# Minibinder edits against a thioesterase domain-containing protein

The starting design was a 68-residue minibinder with four helices, and it had no reliable placement on its target, a thioesterase domain-containing protein. All structures here were computed, and every binding outcome is a prediction from a modelled interface rather than a measurement.

Target sequence: MIFPANLTLDTLNNLGKGSMTDFLDIKFTKIGEDYLEATMPVDSRTKQPLGLLHGGANIVLAETLGSVAATCLVDHQKQYCVGLEINANHLKSVKAGYVTGITKPIHIGKKTQVWEIKIYTDQKELSCISRITMAVIDKK

Starting binder: RELTYEEALAKLRAYAEPRKGEGDPYELRLFLVFNLGGAAVKYGEELYAAVSDLLSDDERADLRFFIQ

In silico complex, binder last:
Amino acid sequence: MIFPANLTLDTLNNLGKGSMTDFLDIKFTKIGEDYLEATMPVDSRTKQPLGLLHGGANIVLAETLGSVAATCLVDHQKQYCVGLEINANHLKSVKAGYVTGITKPIHIGKKTQVWEIKIYTDQKELSCISRITMAVIDKK
Amino acid sequence: RELTYEEALAKLRAYAEPRKGEGDPYELRLFLVFNLGGAAVKYGEELYAAVSDLLSDDERADLRFFIQ
């Protein structure tokens, strides 16, 4: 288990209250040994004008997963994480239901972390592949 | 292992006292999530009421979102 032992889904979901994460109804659903999982609805909050899940909404889900996972791995009293770069390839359109994102580490360094995010449809088909680079910054 | 109310309150007071009136809401959220864990949610309103006078105005305003 690479995440803190006292980490819970309730606390992860409360971290985003009152923010974009909350507004889009993104919910963390699993804390694995080396991954986090979260869902996001496909509805009027996350759709583009033609009724498909917005590619940008996928990127918000991916950013949220990678940023939170990276933050879990640092001592927040001494360090914080900021996103440097995110990329995504949108592989399959989604019209309804939910998508599920899973983030796993690619690199956990002292100054940088790289996380992969895979986003799946309700039918378990890969809808988006993303990678985020997080900078680890020392507090004064 | 989940903290008791007394343990959570002691930790939260130790965090808030040196920052009295000047604490940052985002830093408080991180402290609650990573240092108190489930106790921050379980004891919620009771815990935050006990330290309310140590928190900044911005921290108190932000906690309304956290406990909702």

Each variant was made from, and compared with, the best design up to that point, called the reference.

## L30F and V33L

L30F and V33L together were predicted to weaken binding. Both enlarged hydrophobic side chains on the binder's second helix. Neither this variant nor the starting design could be placed with confidence, so no contacts explain the difference. The starting design remained the reference.

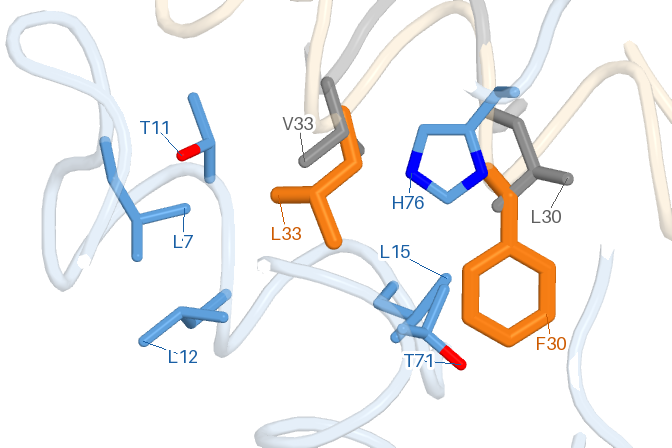
V33L and L30F, with old side chains in gray, new ones in orange, and target residues including Thr11, Leu15 and His76 in blue. In every panel, a dashed line is a polar contact in that particular model; some don't hold up in repeat predictions, and the text doesn't count them.

## R29Q, N35L and F65Y

With R29Q and N35L in the second helix and F65Y in the fourth, predicted affinity was lower. The edits removed a positive charge, replaced an amide with a hydrocarbon and added a ring hydroxyl. The binder's position stayed uncertain, leaving the cause unclear, and the variant was dropped.

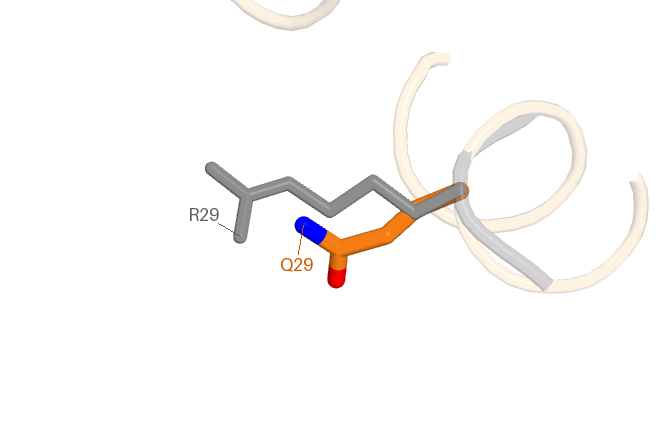
R29Q, with the old binder laid onto the new pose and no target residue near enough to draw.

## V41I and F65Y

Pairing V41I with F65Y improved predicted binding, and this variant became the reference. The binder now had a defined position. Its Ile41, in the third helix, lay against target Asp10 and Thr11, while its Tyr65 rested on target Lys17 and hydrogen-bonded to that residue through the binder's backbone.

Isoleucine's extra carbon may fill space beside the target helix, and an aromatic ring suits the hydrocarbon stem of a lysine. Neither edit was made alone, however, and F65Y had also been part of the preceding, rejected variant.

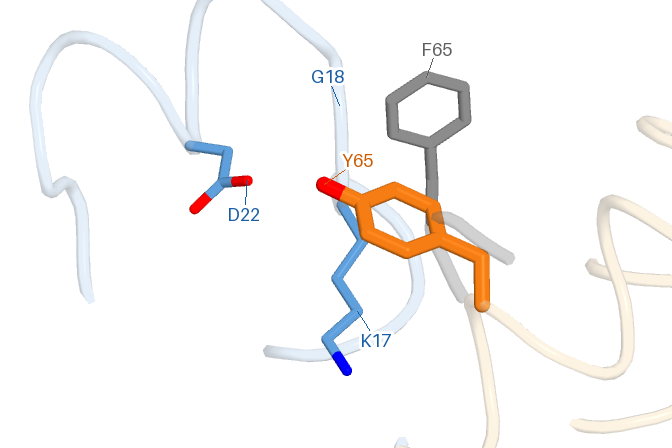
F65Y beside target Lys17, Gly18 and Asp22.

## R29H, G37T and I41H

Predicted affinity decreased sharply with R29H, G37T and I41H, and the binder lost its defined position. In the reference, binder Arg29 hydrogen-bonded to the backbone of target Asn14, Leu15 and Lys17, an arrangement that the shorter histidine probably could not reproduce. The other edits added bulk at Gly37, a binder loop residue grazing target Asn6 and Thr11, and put a polar ring in place of Ile41. Any of them could have contributed, and none was kept.

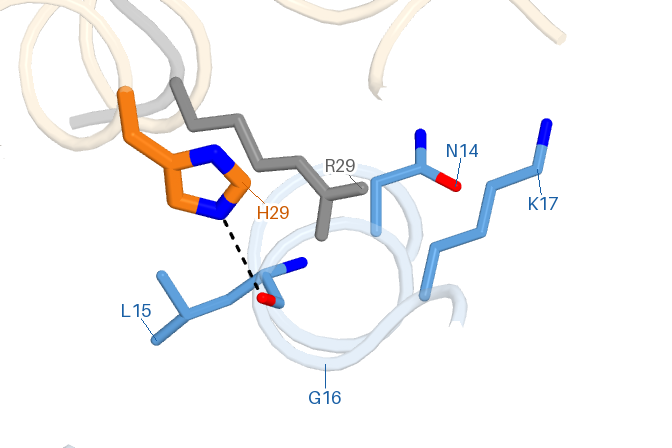
R29H with target Asn14, Leu15, Gly16 and Lys17.

## L30I, V33Y and G37S

L30I, V33Y and G37S were predicted to weaken binding greatly and were discarded. Binder Leu30 had leaned on target His76, and binder Val33 on target Thr11 and Leu15, but the variant had no dependable placement. Tyrosine may be too large for the space valine occupied. Both variants that replaced binder Gly37 fared badly, so that loop may also need glycine's flexibility, although neither effect was isolated.

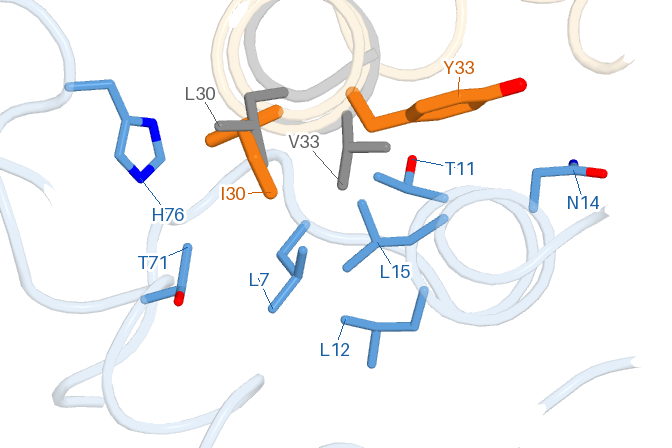
V33Y and L30I among target residues including Thr11, Leu12, Leu15 and His76.

## Y65R

Y65R alone reduced predicted binding. Binder Arg65 only brushed target Lys17, without the packing or the backbone hydrogen bond seen with tyrosine. A flexible, positively charged side chain is plausibly a poorer neighbor for lysine than an aromatic ring. The reference kept Tyr65.

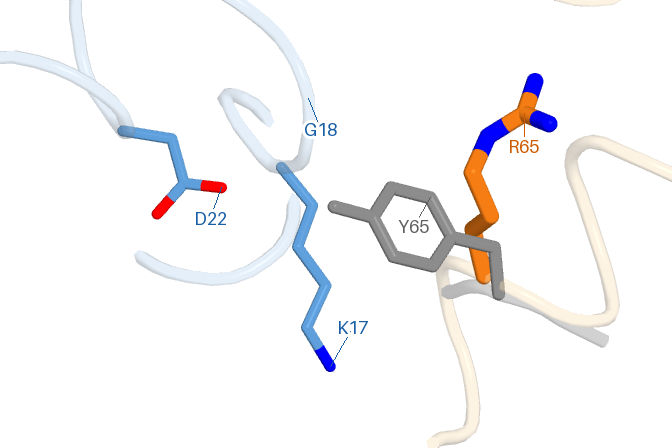
Y65R near target Lys17, Gly18 and Asp22.

## K11A, L30P and N35T

Predicted affinity increased with K11A, L30P and N35T, and all were carried forward. Binder position 11, in the first helix, had no consistent target contact before or after. Binder Pro30 touched target His76 more lightly than leucine had. Binder Thr35 kept a backbone hydrogen bond to target Asn6 but lacked asparagine's bond to His76.

The gains appeared at unedited positions: binder Val33 met target Leu12, binder Phe34 met target Val68, and binder Phe66 met target Thr11. The edits may together have let the binder settle closer to the target's hydrophobic surface.

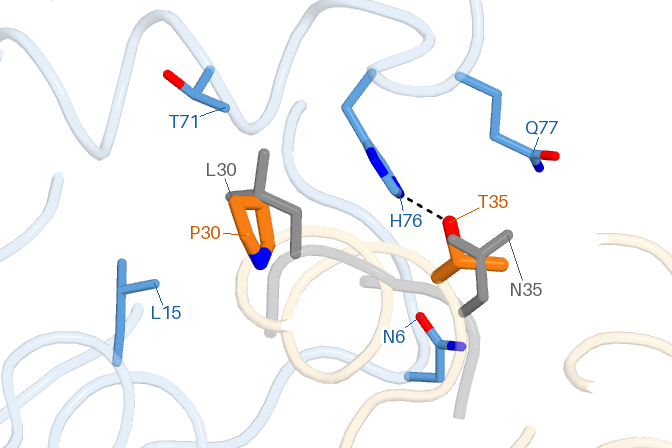
N35T and L30P with target Asn6, Leu15, Thr71, His76 and Gln77.

## E2Q

E2Q, in the binder's N-terminal loop, was predicted to strengthen binding and entered the reference. Glu2 had made no lasting contact, whereas Gln2 lay against target Asn6 and hydrogen-bonded to its backbone. The likely reason is that glutamine's amide can donate a hydrogen bond to a backbone carbonyl, which a charged glutamate cannot.

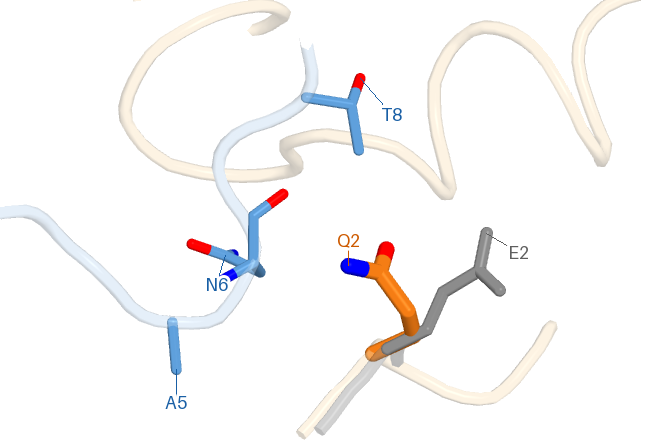
E2Q next to target Ala5, Asn6 and Thr8.

## Q2V, R29Y and F66Y

The variant carrying Q2V, R29Y and F66Y had much lower predicted affinity and could no longer be positioned reliably. It gave up the side chains through which binder Gln2 bonded to the backbone of target Asn6, and binder Arg29 to that of target Leu15 and Lys17. It also added a hydroxyl to binder Phe66, which had sat against target Thr11 and Asn14. Losing those hydrogen bonds is a plausible cause, but the effects could not be separated. The reference stood.

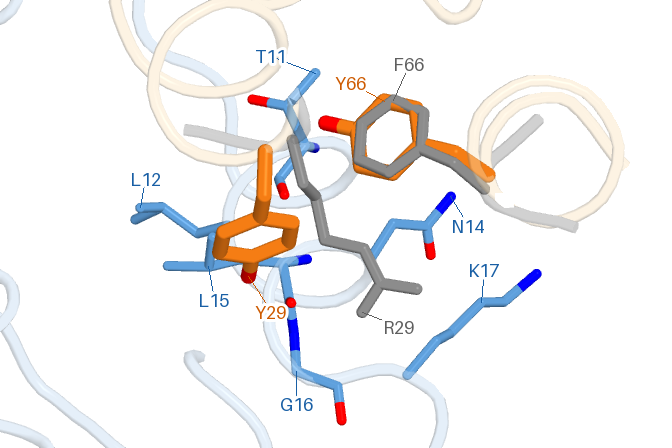
F66Y and R29Y, with the variant laid onto the earlier design's pose, near target residues including Thr11, Asn14, Leu15 and Lys17.

## I41V and Y65R

Predicted binding was greatly reduced by I41V with Y65R, so neither was adopted. Binder Val41 still met target Asp10 and Thr11 but no longer reached Asn14, and binder Arg65 again made only glancing contact with target Lys17. Elsewhere, binder Phe66 lost target Thr11, although binder Arg29 gained a bond to the backbone of target Asn14. The drop exceeded that for Y65R alone, suggesting that isoleucine's extra carbon mattered, though the reference had changed in between.

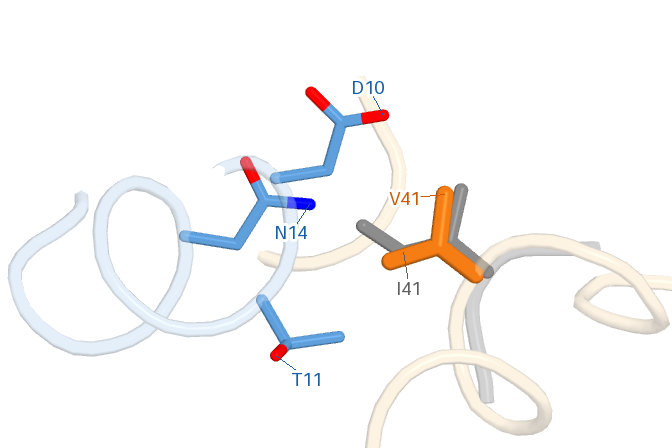
I41V facing target Asp10, Thr11 and Asn14.

## F34Y and L36I

F34Y and L36I, both in the second helix, gave higher predicted affinity and were kept. Binder Tyr34 covered the same patch as phenylalanine had: target Leu15, Val68, Thr71, Cys72 and His76. Binder Ile36 formed a backbone hydrogen bond to target Asn6, which leucine had only skimmed. Isoleucine's branching may have adjusted the local backbone, and tyrosine may suit a hydrophobic patch with polar members.

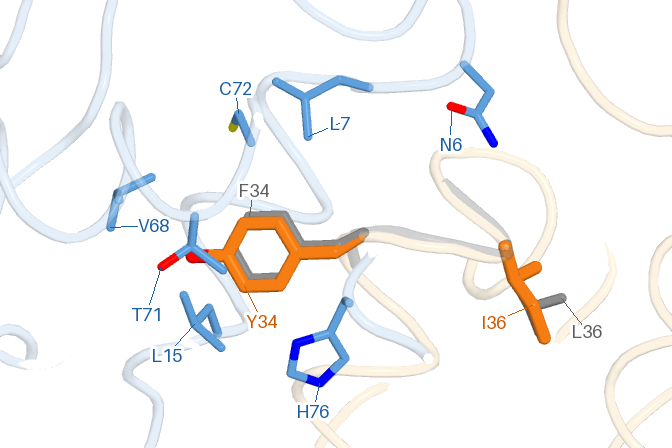
F34Y and L36I with target residues including Asn6, Leu15, Val68, Cys72 and His76.

## Q2P

Predicted affinity decreased with Q2P. Binder Pro2 stayed marginally in touch with target Asn6, but the hydrogen bond to its backbone was gone. Proline, like the original glutamate, has no side-chain donor, which supports a role for the amide. Gln2 was retained.

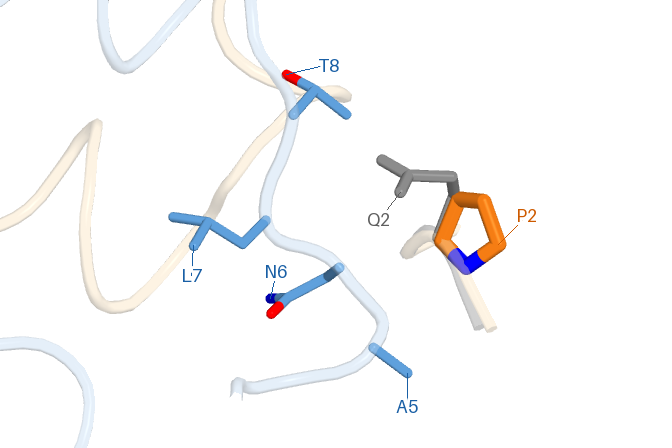
Q2P alongside target Ala5, Asn6, Leu7 and Thr8.

## R1V

R1V left predicted binding essentially unchanged. The binder's first residue made only faint contact with target Ala5 and Asn6 as either arginine or valine, so its charge and size appeared to matter little. The reference kept Arg1.

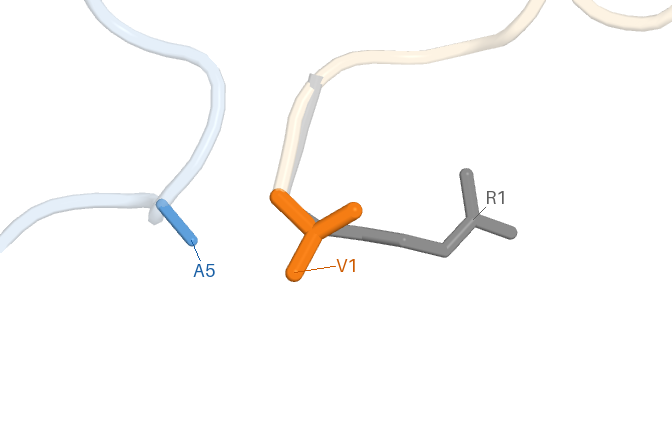
R1V near target Ala5.

## I41K

I41K was predicted to weaken binding severely and was rejected. Binder Lys41 remained against target Asp10 and Thr11 but lost Asn14, and no salt bridge to Asp10 appeared. Along with the valine and histidine variants, this suggests that the site favors isoleucine's size and branched hydrophobic shape, despite the nearby negative charge.

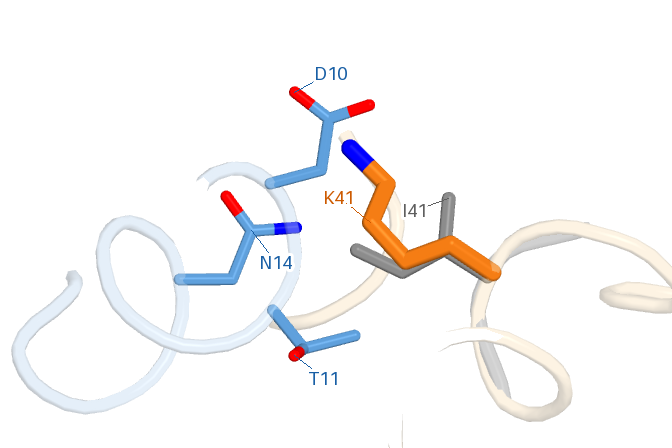
I41K beside target Asp10, Thr11 and Asn14.

## F31H and Y34F

Combining F31H with the reversion Y34F lowered predicted affinity, and the reference was unchanged. The contacts did not show why: binder position 31 still met target Gln77, and position 34 covered the same patch. The smaller, more polar histidine or the missing tyrosine hydroxyl could have been responsible.

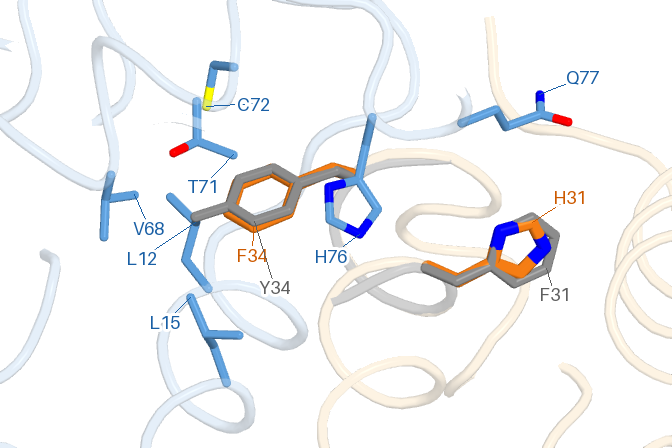
Y34F and F31H with target residues including Leu15, Val68, His76 and Gln77.

## K20R and P30A

With K20R and P30A, predicted affinity stayed about level, and neither was carried forward. Binder position 20 lay in a loop without persistent target contact in either form. Binder Ala30 touched target His76 less than proline had, and binder Val33 lost target Leu12. These contacts seemed dispensable in this setting.

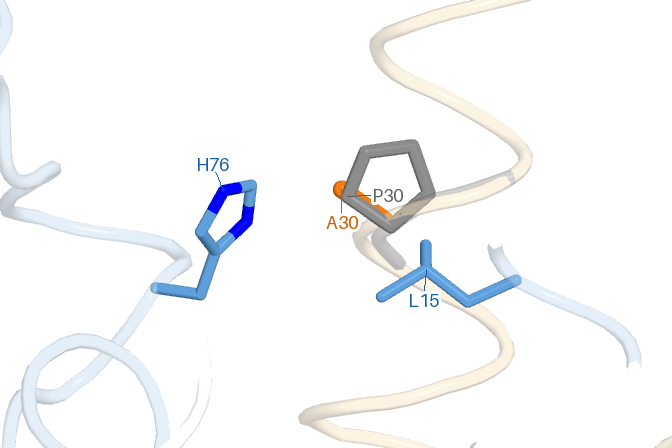
P30A with target Leu15 and His76.

## The final design

The best design was the reference established by F34Y and L36I. It carried E2Q, K11A, L30P, F34Y, N35T, L36I, V41I and F65Y. Its predicted affinity was far higher than the starting design's, and its interface was modelled with confidence.

Final binder: RQLTYEEALAALRAYAEPRKGEGDPYELRPFLVYTIGGAAIKYGEELYAAVSDLLSDDERADLRYFIQ

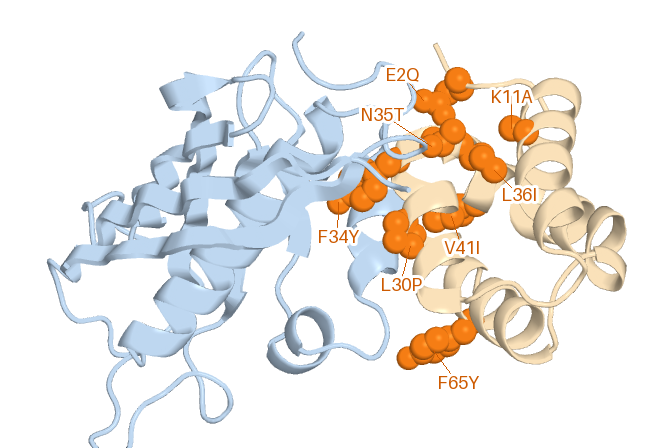
The whole final complex, with the target in pale blue, the binder in pale orange and side chains that differ from the start as orange spheres.

## What this target wants from a binder

The predictions favored hydrophobic packing bordered by hydrogen bonds. On the binder, that meant a compact Val33 against target Thr11, Leu12 and Leu15, and an aromatic Tyr34 over target Leu15, Val68, Thr71, Cys72 and His76. The binder's branched Ile41 and aromatic Phe66 lay against target Thr11 and Asn14, while its Tyr65 and Phe31 rings met target Lys17 and Gln77, respectively.

The favored hydrogen bonds all involved backbone atoms. Donor side chains at binder Gln2 and Arg29 reached the target backbone, the former at Asn6 and the latter at Leu15 and Lys17. The binder's own backbone engaged target Asn6 from Thr35, Ile36 and Gly38, target Asn14 from Phe66, and target Lys17 from Tyr65 and Gln68.

Predictions for single edits argued against lysine at binder position 41, arginine at 65, and glutamate or proline at 2. Combined edits suggested, less firmly, that a binder should avoid replacing Arg29 or Gly37 or enlarging Val33.